Side-Chain Preferences of a Minibinder Directed at a ParB-like Nuclease Domain-Containing Protein

The target is a ParB-like nuclease domain-containing protein from Rhodobacterales, and the sequence studied may represent a single domain of it. The binding site is largely helical, with an adjoining loop, and mixes hydrophobic side chains with numerous glutamates.

Target sequence: MLEKHTVAISAIRVPLKRKKTLCEDKVHKLAESILEDGQTTPIQLRPDGDGYVLIEGLHRLEALRVLGEESVLAYFVRARLH

Starting design, a minibinder of 66 residues: GIAREIRRAIRFLIRLALELERELAETGRNDGESERGQEAMFRIRVFLRVVRDLIRKLRRQLRRMQ

Co-folded model of the target and the binder:
Amino acid sequence: MLEKHTVAISAIRVPLKRKKTLCEDKVHKLAESILEDGQTTPIQLRPDGDGYVLIEGLHRLEALRVLGEESVLAYFVRARLH
Amino acid sequence: GIAREIRRAIRFLIRLALELERELAETGRNDGESERGQEAMFRIRVFLRVVRDLIRKLRRQLRRMQ
Repeated sequence: MLEKHTVAISAIRVPLKRKKTLCEDKVHKLAESILEDGQTTPIQLRPDGDGYVLIEGLHRLEALRVLGEESVLAYFVRARLH
Repeated sequence: GIAREIRRAIRFLIRLALELERELAETGRNDGESERGQEAMFRIRVFLRVVRDLIRKLRRQLRRMQ
């Protein structure tokens, strides 16, 4: 059962491989959309030690960071069962 | 009105922040190991902090007007 959590952006680690897929144009369009509508879909994180690893929502996370937000709404997703 | 002008300022600052992010990445690729390159990256990061803080403050102001 997934609940929404408010998470500090500084506590979120983005794998380097994932960062390479960042598209500036998508970040720009998302930032403008958030500015106008004030809404965004929660991102997905996995708890990992004292912080979190980004699972989904790279461009949303970056857009919120550009907009000066210090926190983000997220779902916590579980590790897959073996 | 005033809200429209604040939004226009925020849009300009968003574009500036993204250009600074691009410059930071380019400097890291081209000159990231040198002392001069690291100094340039530091100055870009400081300016990015200022720009983002300003965007945050303007967005807060805009929300108070609604």

On the target, the site comprises helical residues from E24 to E36 and from E62 to L67, followed by the loop residues G68 to E70. The binder meets it with two helices. Each candidate is made by mutating the template, meaning the best design so far. All structures and binding outcomes described here are computed, and none has been measured.

(1) Against the starting template, I14M likely loses on binding by a wide margin. In helix 1 of the binder, I14 rests against target A31, V66 and L67, whereas the methionine candidate cannot be placed on the target with confidence. A longer, unbranched side chain may fit this hydrophobic patch poorly, although there is no reliable structure to show how. The template is unchanged.

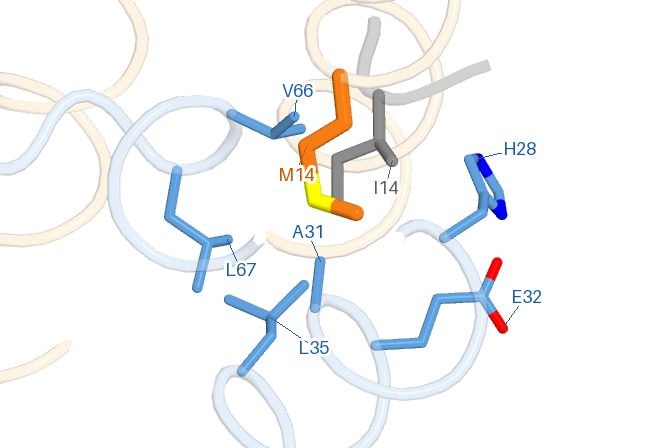
Binder mutation I14M, with the old side chain in gray, the new one in orange, and target residues including A31, V66 and L67 in blue. Each close-up shows one of several predicted models, with close polar atoms joined by dashes; the text follows the consensus of the predictions, so the two can differ.

(2) If the binder is given L18F, it will likely bind the target worse. L18, in helix 1, contacts target E24, V27 and H28, and phenylalanine exchanges E24 for V66. Elsewhere, binder I14 loses target A31, and binder R59 loses its hydrogen bond to the backbone of target L67. The bulkier ring may disturb the surrounding fit, and leucine is retained.

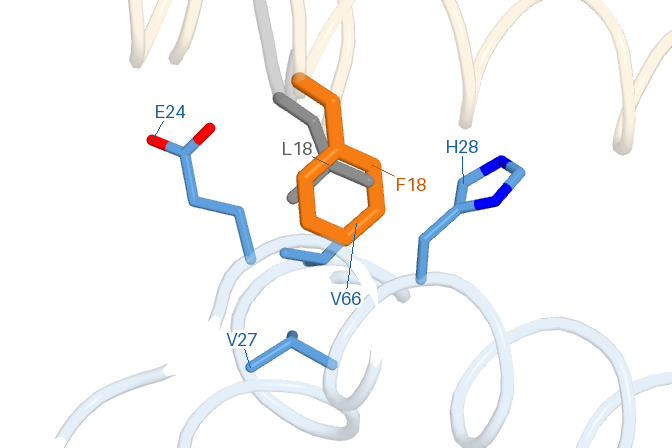
Binder mutation L18F beside target E24, V27, H28 and V66.

(3) Predicted binding places R52Q above the template. In helix 2, binder R52 lies against target R65, bringing two positive charges together. Glutamine is neutral and forms a hydrogen bond to the backbone of R65. This exchange plausibly outweighs the loss of binder I14's contact with target V66 and of binder R59's hydrogen bond to target L67. The candidate becomes the template.

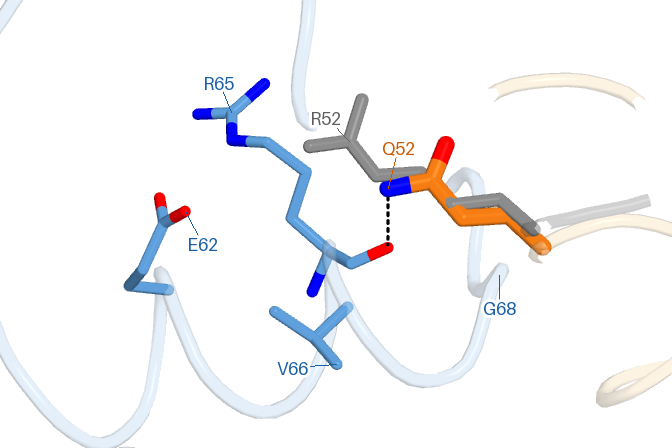
Binder mutation R52Q with target E62, R65, V66 and G68.

(4) With I55M introduced, the predicted affinity of the binder for the target rises. Both side chains at this helix 2 position lie against target L67. The differences appear elsewhere: binder L18 gains target V66, while binder R59 gains packing against target E69 and leaves L35. The flexible methionine may let the helices settle more favorably, and it is carried forward.

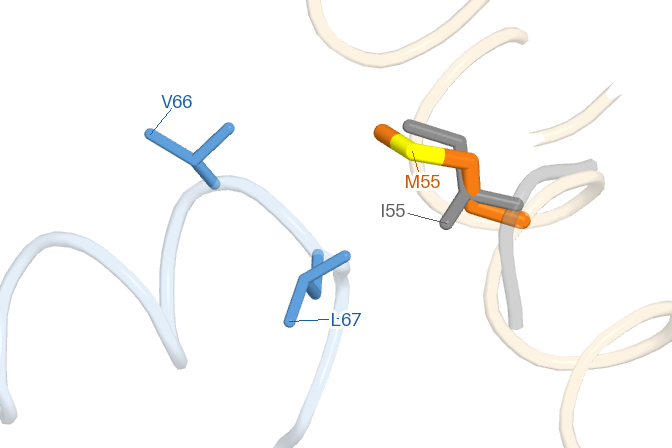
Binder mutation I55M next to target V66 and L67.

(5) Set against the template, R7S likely loses heavily on binding. In this template, R7 of helix 1 forms a salt bridge with target E36, and with serine no dependable arrangement of the complex emerges. A short, neutral side chain cannot replace that charge pair, which may account for the result. R7 is kept.

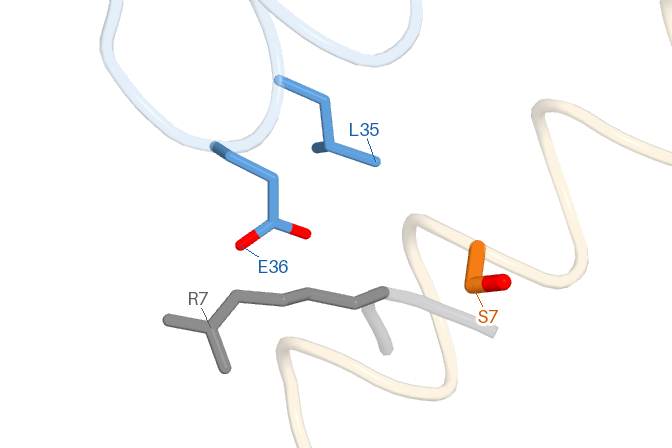
Binder mutation R7S near target L35 and E36, with the candidate laid onto the earlier design's pose.

(6) Given R11K and R15T together, the binder will likely bind the target about as well as before. Both positions lie in helix 1. Lysine preserves R11's contact with target L35 and its salt bridge with E36, while threonine only grazes target H28, against which R15 rests. Binder I14 also gains target E32. The conserved charge at position 11 may explain the tolerance, but neither mutation is adopted.

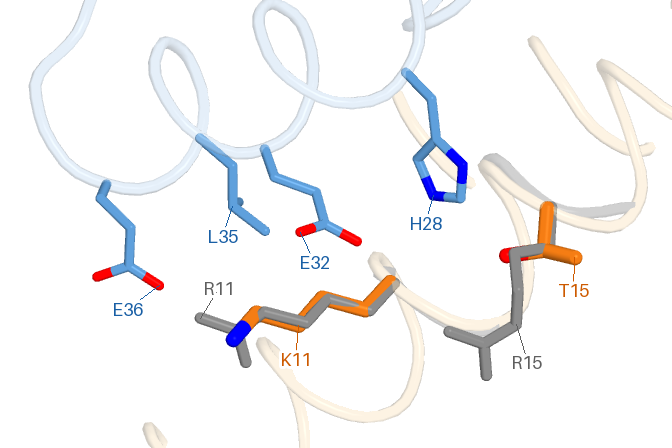
Binder mutations R11K and R15T with target H28, E32, L35 and E36.

(7) Modelled binding places R29E level with the template. Neither arginine nor glutamate at this helix 1 position makes a lasting contact with the target, which is presumably why reversing the charge matters little. The template stands.

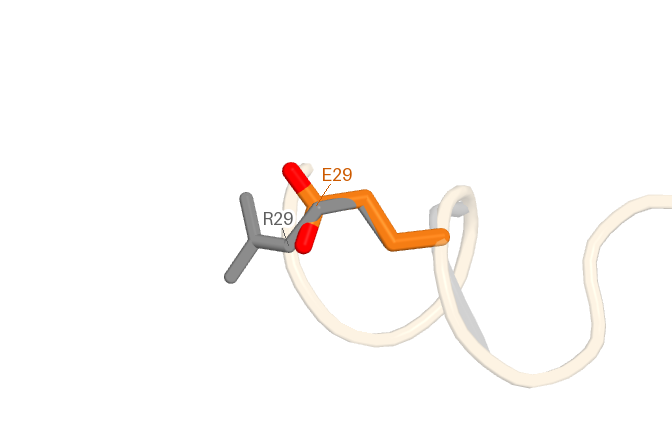
Binder mutation R29E, with no target residue close enough to be drawn.

(8) With I10V and F47Q introduced, the computed affinity rises. In helix 1, valine keeps the contact that I10 makes with target L35, and position 47 in helix 2 has no persistent target contact before or after. Binder I14 gains target E32, and binder R59 loses some packing against target E69. These small shifts do not explain the improvement, and neither mutation can be credited alone. Both enter the template.

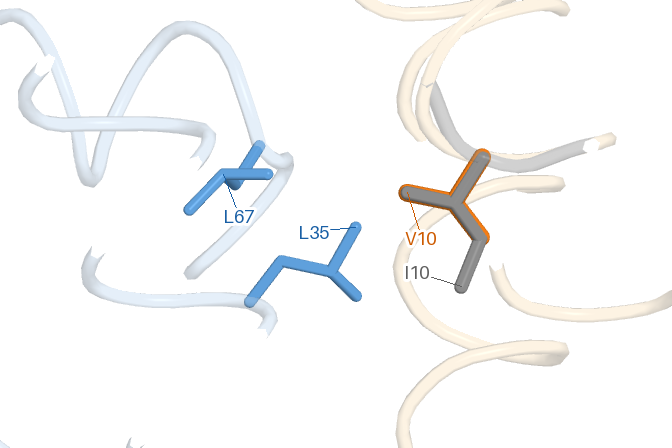
Binder mutation I10V with target L35 and L67.

(9) Compared with the new template, I14V likely loses a great deal on binding. Binder I14 touches target A31, E32 and L67, but valine reaches only A31. Because valine is also branched and hydrophobic, the result suggests that isoleucine's additional carbon is needed to span the patch. The mutation is dropped.

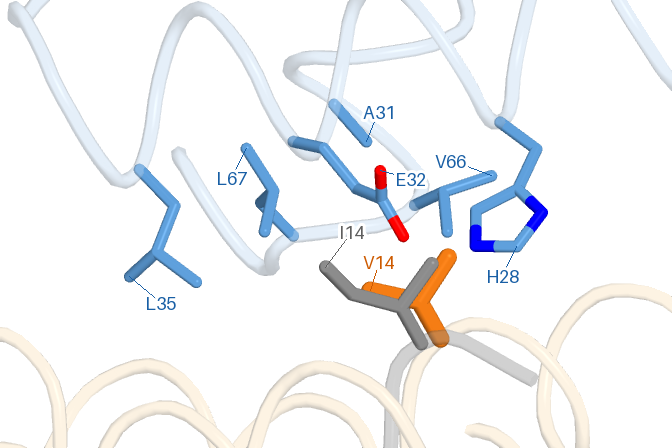
Binder mutation I14V among target residues including A31, E32 and L67.

(10) If the binder carries E21D, it will likely bind the target far worse. E21, in helix 1, forms a salt bridge with target R65 despite lying near the like charge of target E62. Aspartate holds no stable contact, and the binder adopts a different pose. The charge is unchanged, so the shorter reach is a plausible cause. E21 remains.

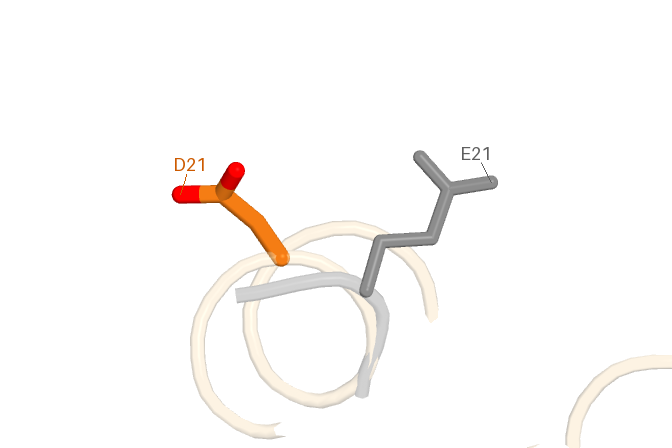
Binder mutation E21D, with the old binder laid onto the new pose and no target residue near enough to draw.

(11) The prediction for Q52D with R56N places the pair far below the template. In helix 2, Q52 and R56 form hydrogen bonds to the backbone of target R65 and G68 respectively, and both lie against G68. Neither replacement engages the target, and the pose changes. Both are shorter, and aspartate cannot ordinarily donate a side-chain hydrogen bond, but their separate effects are unknown. The pair is discarded.

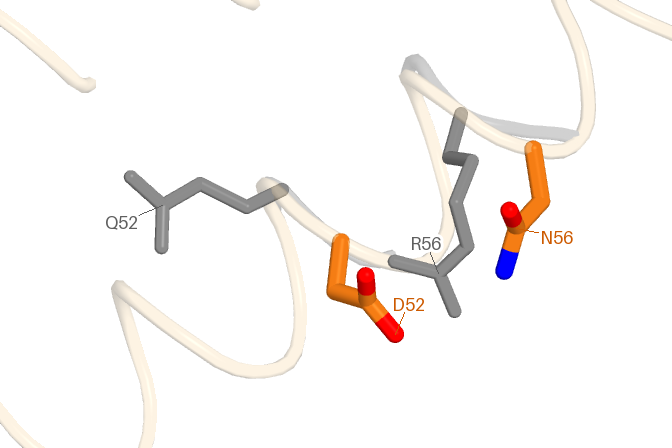
Binder mutations Q52D and R56N, with the old binder superposed on the new pose and no target residue within drawing range.

(12) With R63K introduced, the expected affinity holds roughly steady. R63, late in helix 2, only brushes target E69, and lysine has no consistent partner. So marginal a contact appears dispensable, and the template is left as it is.

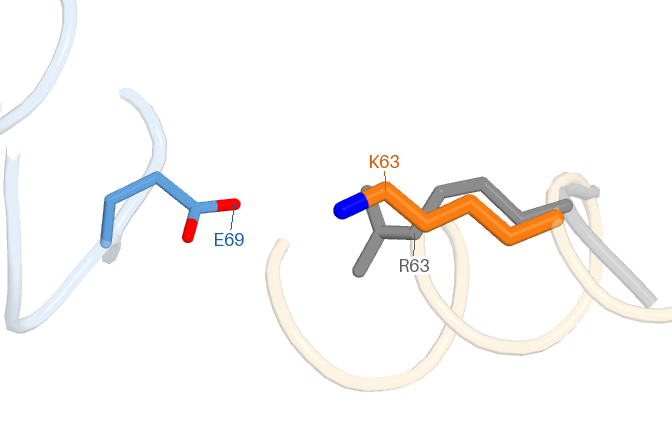
Binder mutation R63K near target E69.

(13) Against the template, L18E likely loses badly on binding. Binder L18 sits against target E24, H28 and V66, whereas glutamate keeps none of these contacts and the binder lies differently. A negative charge is probably ill suited to a position between an acidic side chain and a hydrophobic one. Leucine stays.

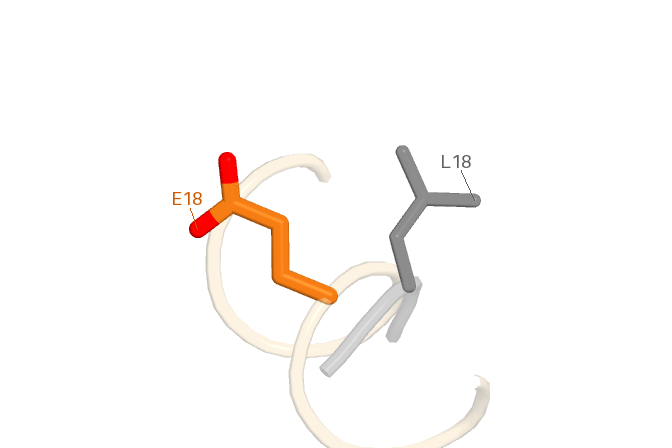
Binder mutation L18E, with the old binder laid onto the new pose and no target residue close enough to show.

(14) Given I14E, the binder will likely bind the target much more weakly. The contacts of binder I14 with target A31, E32 and L67 disappear, and the pose is altered. Keeping the original arrangement would presumably bury a carboxylate against nonpolar side chains and beside the negative E32. The candidate is set aside.

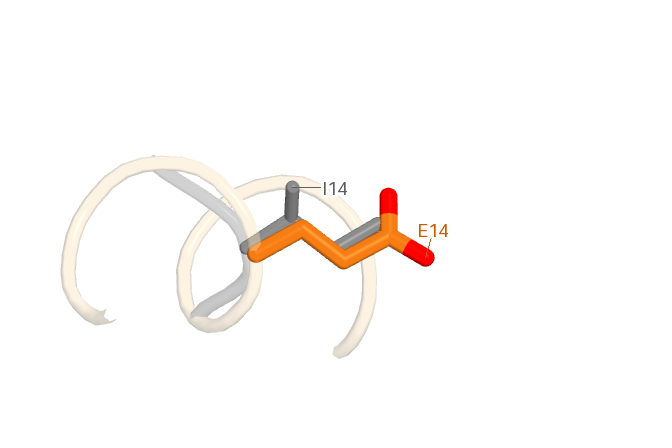
Binder mutation I14E, with the old binder overlaid on the new pose and no target residue near enough to appear.

(15) Computed binding places R59M about level with the template. R59, in helix 2, lies across target L35 and L67 and forms a salt bridge with E69. Methionine retains only L35, while binder R56 gains a contact with target E70. Either the salt bridge contributes little or the new contact may offset its loss. The template keeps R59.

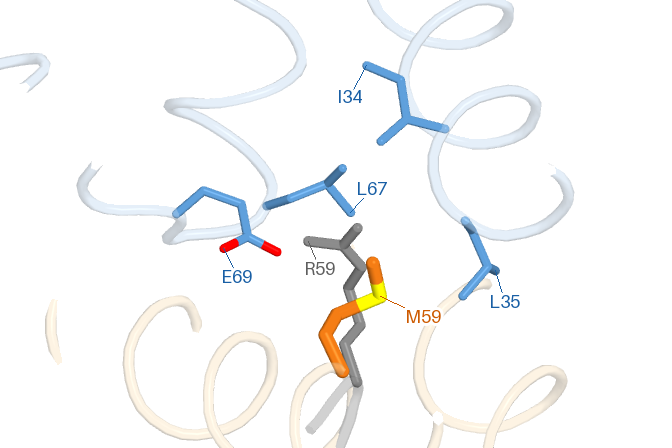
Binder mutation R59M with target I34, L35, L67 and E69.

(16) With R11N introduced, the predicted affinity falls sharply. The salt bridge from binder R11 to target E36 gives way to glancing contacts with E32 and L35. Since lysine keeps that bridge in the tolerated candidate 6, position 11 appears to need a long, positively charged side chain. R11 is retained.

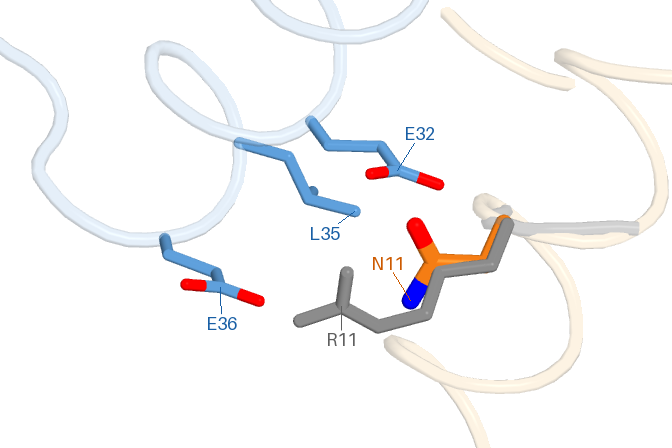
Binder mutation R11N with target E32, L35 and E36.

(17) Against the present template, L18F likely loses on binding, as it does against the starting design. Here phenylalanine keeps the contacts of binder L18 with target E24, H28 and V66 and adds V27, while binder I14 gains target H28. The contacts do not explain the decline, although they illustrate that touching more residues need not mean a better fit. The template is unchanged.

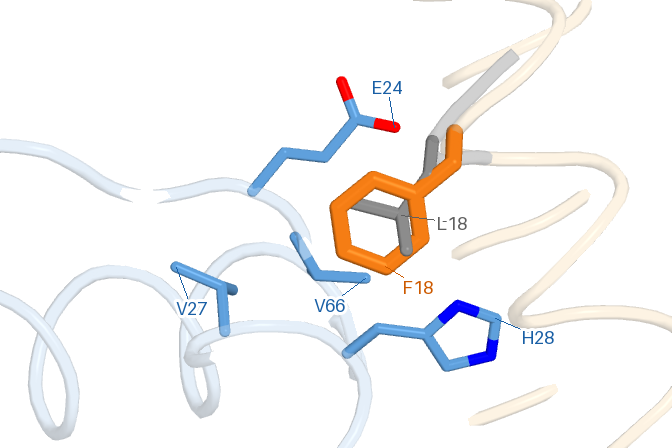
Binder mutation L18F among target E24, V27, H28 and V66.

(18) If the present template is given I14M, it will likely bind the target far worse. Methionine keeps target E32 but trades A31 and L67 for V66. Binder R15 and L18 lose target H28 and E24 respectively, and binder E21 no longer lies close to target E62. New packing of binder R7 against target E36 and of binder R56 against target E70 seems insufficient to compensate, suggesting that methionine unsettles helix 1. I14 is kept.

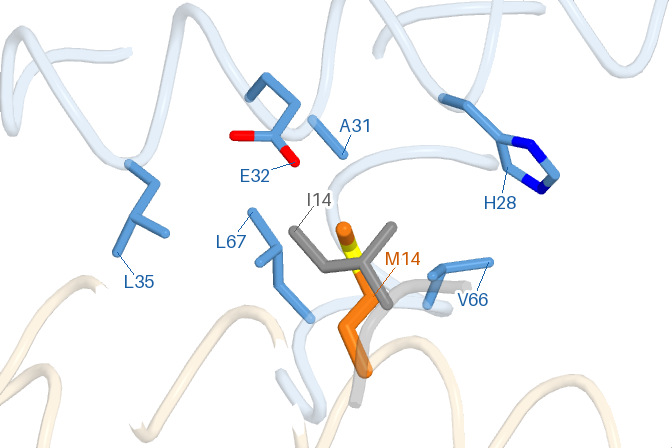
Binder mutation I14M with target residues including A31, E32, V66 and L67.

The best design overall is candidate 8, which carries I10V, F47Q, R52Q and I55M. It is predicted to bind far better than the starting design, and its interface is modelled with confidence.

Final sequence: GIAREIRRAVRFLIRLALELERELAETGRNDGESERGQEAMFRIRVQLRVVQDLMRKLRRQLRRMQ

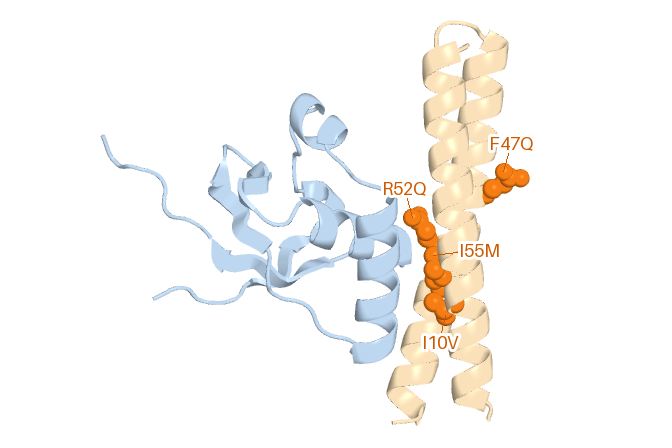
The whole final complex, with the target in pale blue, the binder in pale orange, and side chains that differ from the start as orange spheres.

The predictions favor a binder with closely fitted aliphatic side chains on helix 1: isoleucine at position 14, against target A31, E32 and L67, and leucine at position 18, against target E24, H28 and V66. Around these they favor long charged residues, with arginine or lysine at position 11 facing target E36 and glutamate at position 21 facing target R65. Arginine is also preferred to serine at position 7. Binder R22 pairs with target E24, although no candidate tests its importance.

On helix 2, the predictions favor neutral glutamine at position 52 for the backbone of target R65, and methionine at position 55 against target L67. Binder V10 and Q47 are supported only as a pair, while positions 15, 29, 59 and 63 tolerate the replacements tried. The changes predicted to weaken binding, and so best avoided, are resizing I14, placing phenylalanine at position 18, putting glutamate at either position, shortening the salt-bridging residues at 7, 11 or 21, and shortening Q52 and R56 together.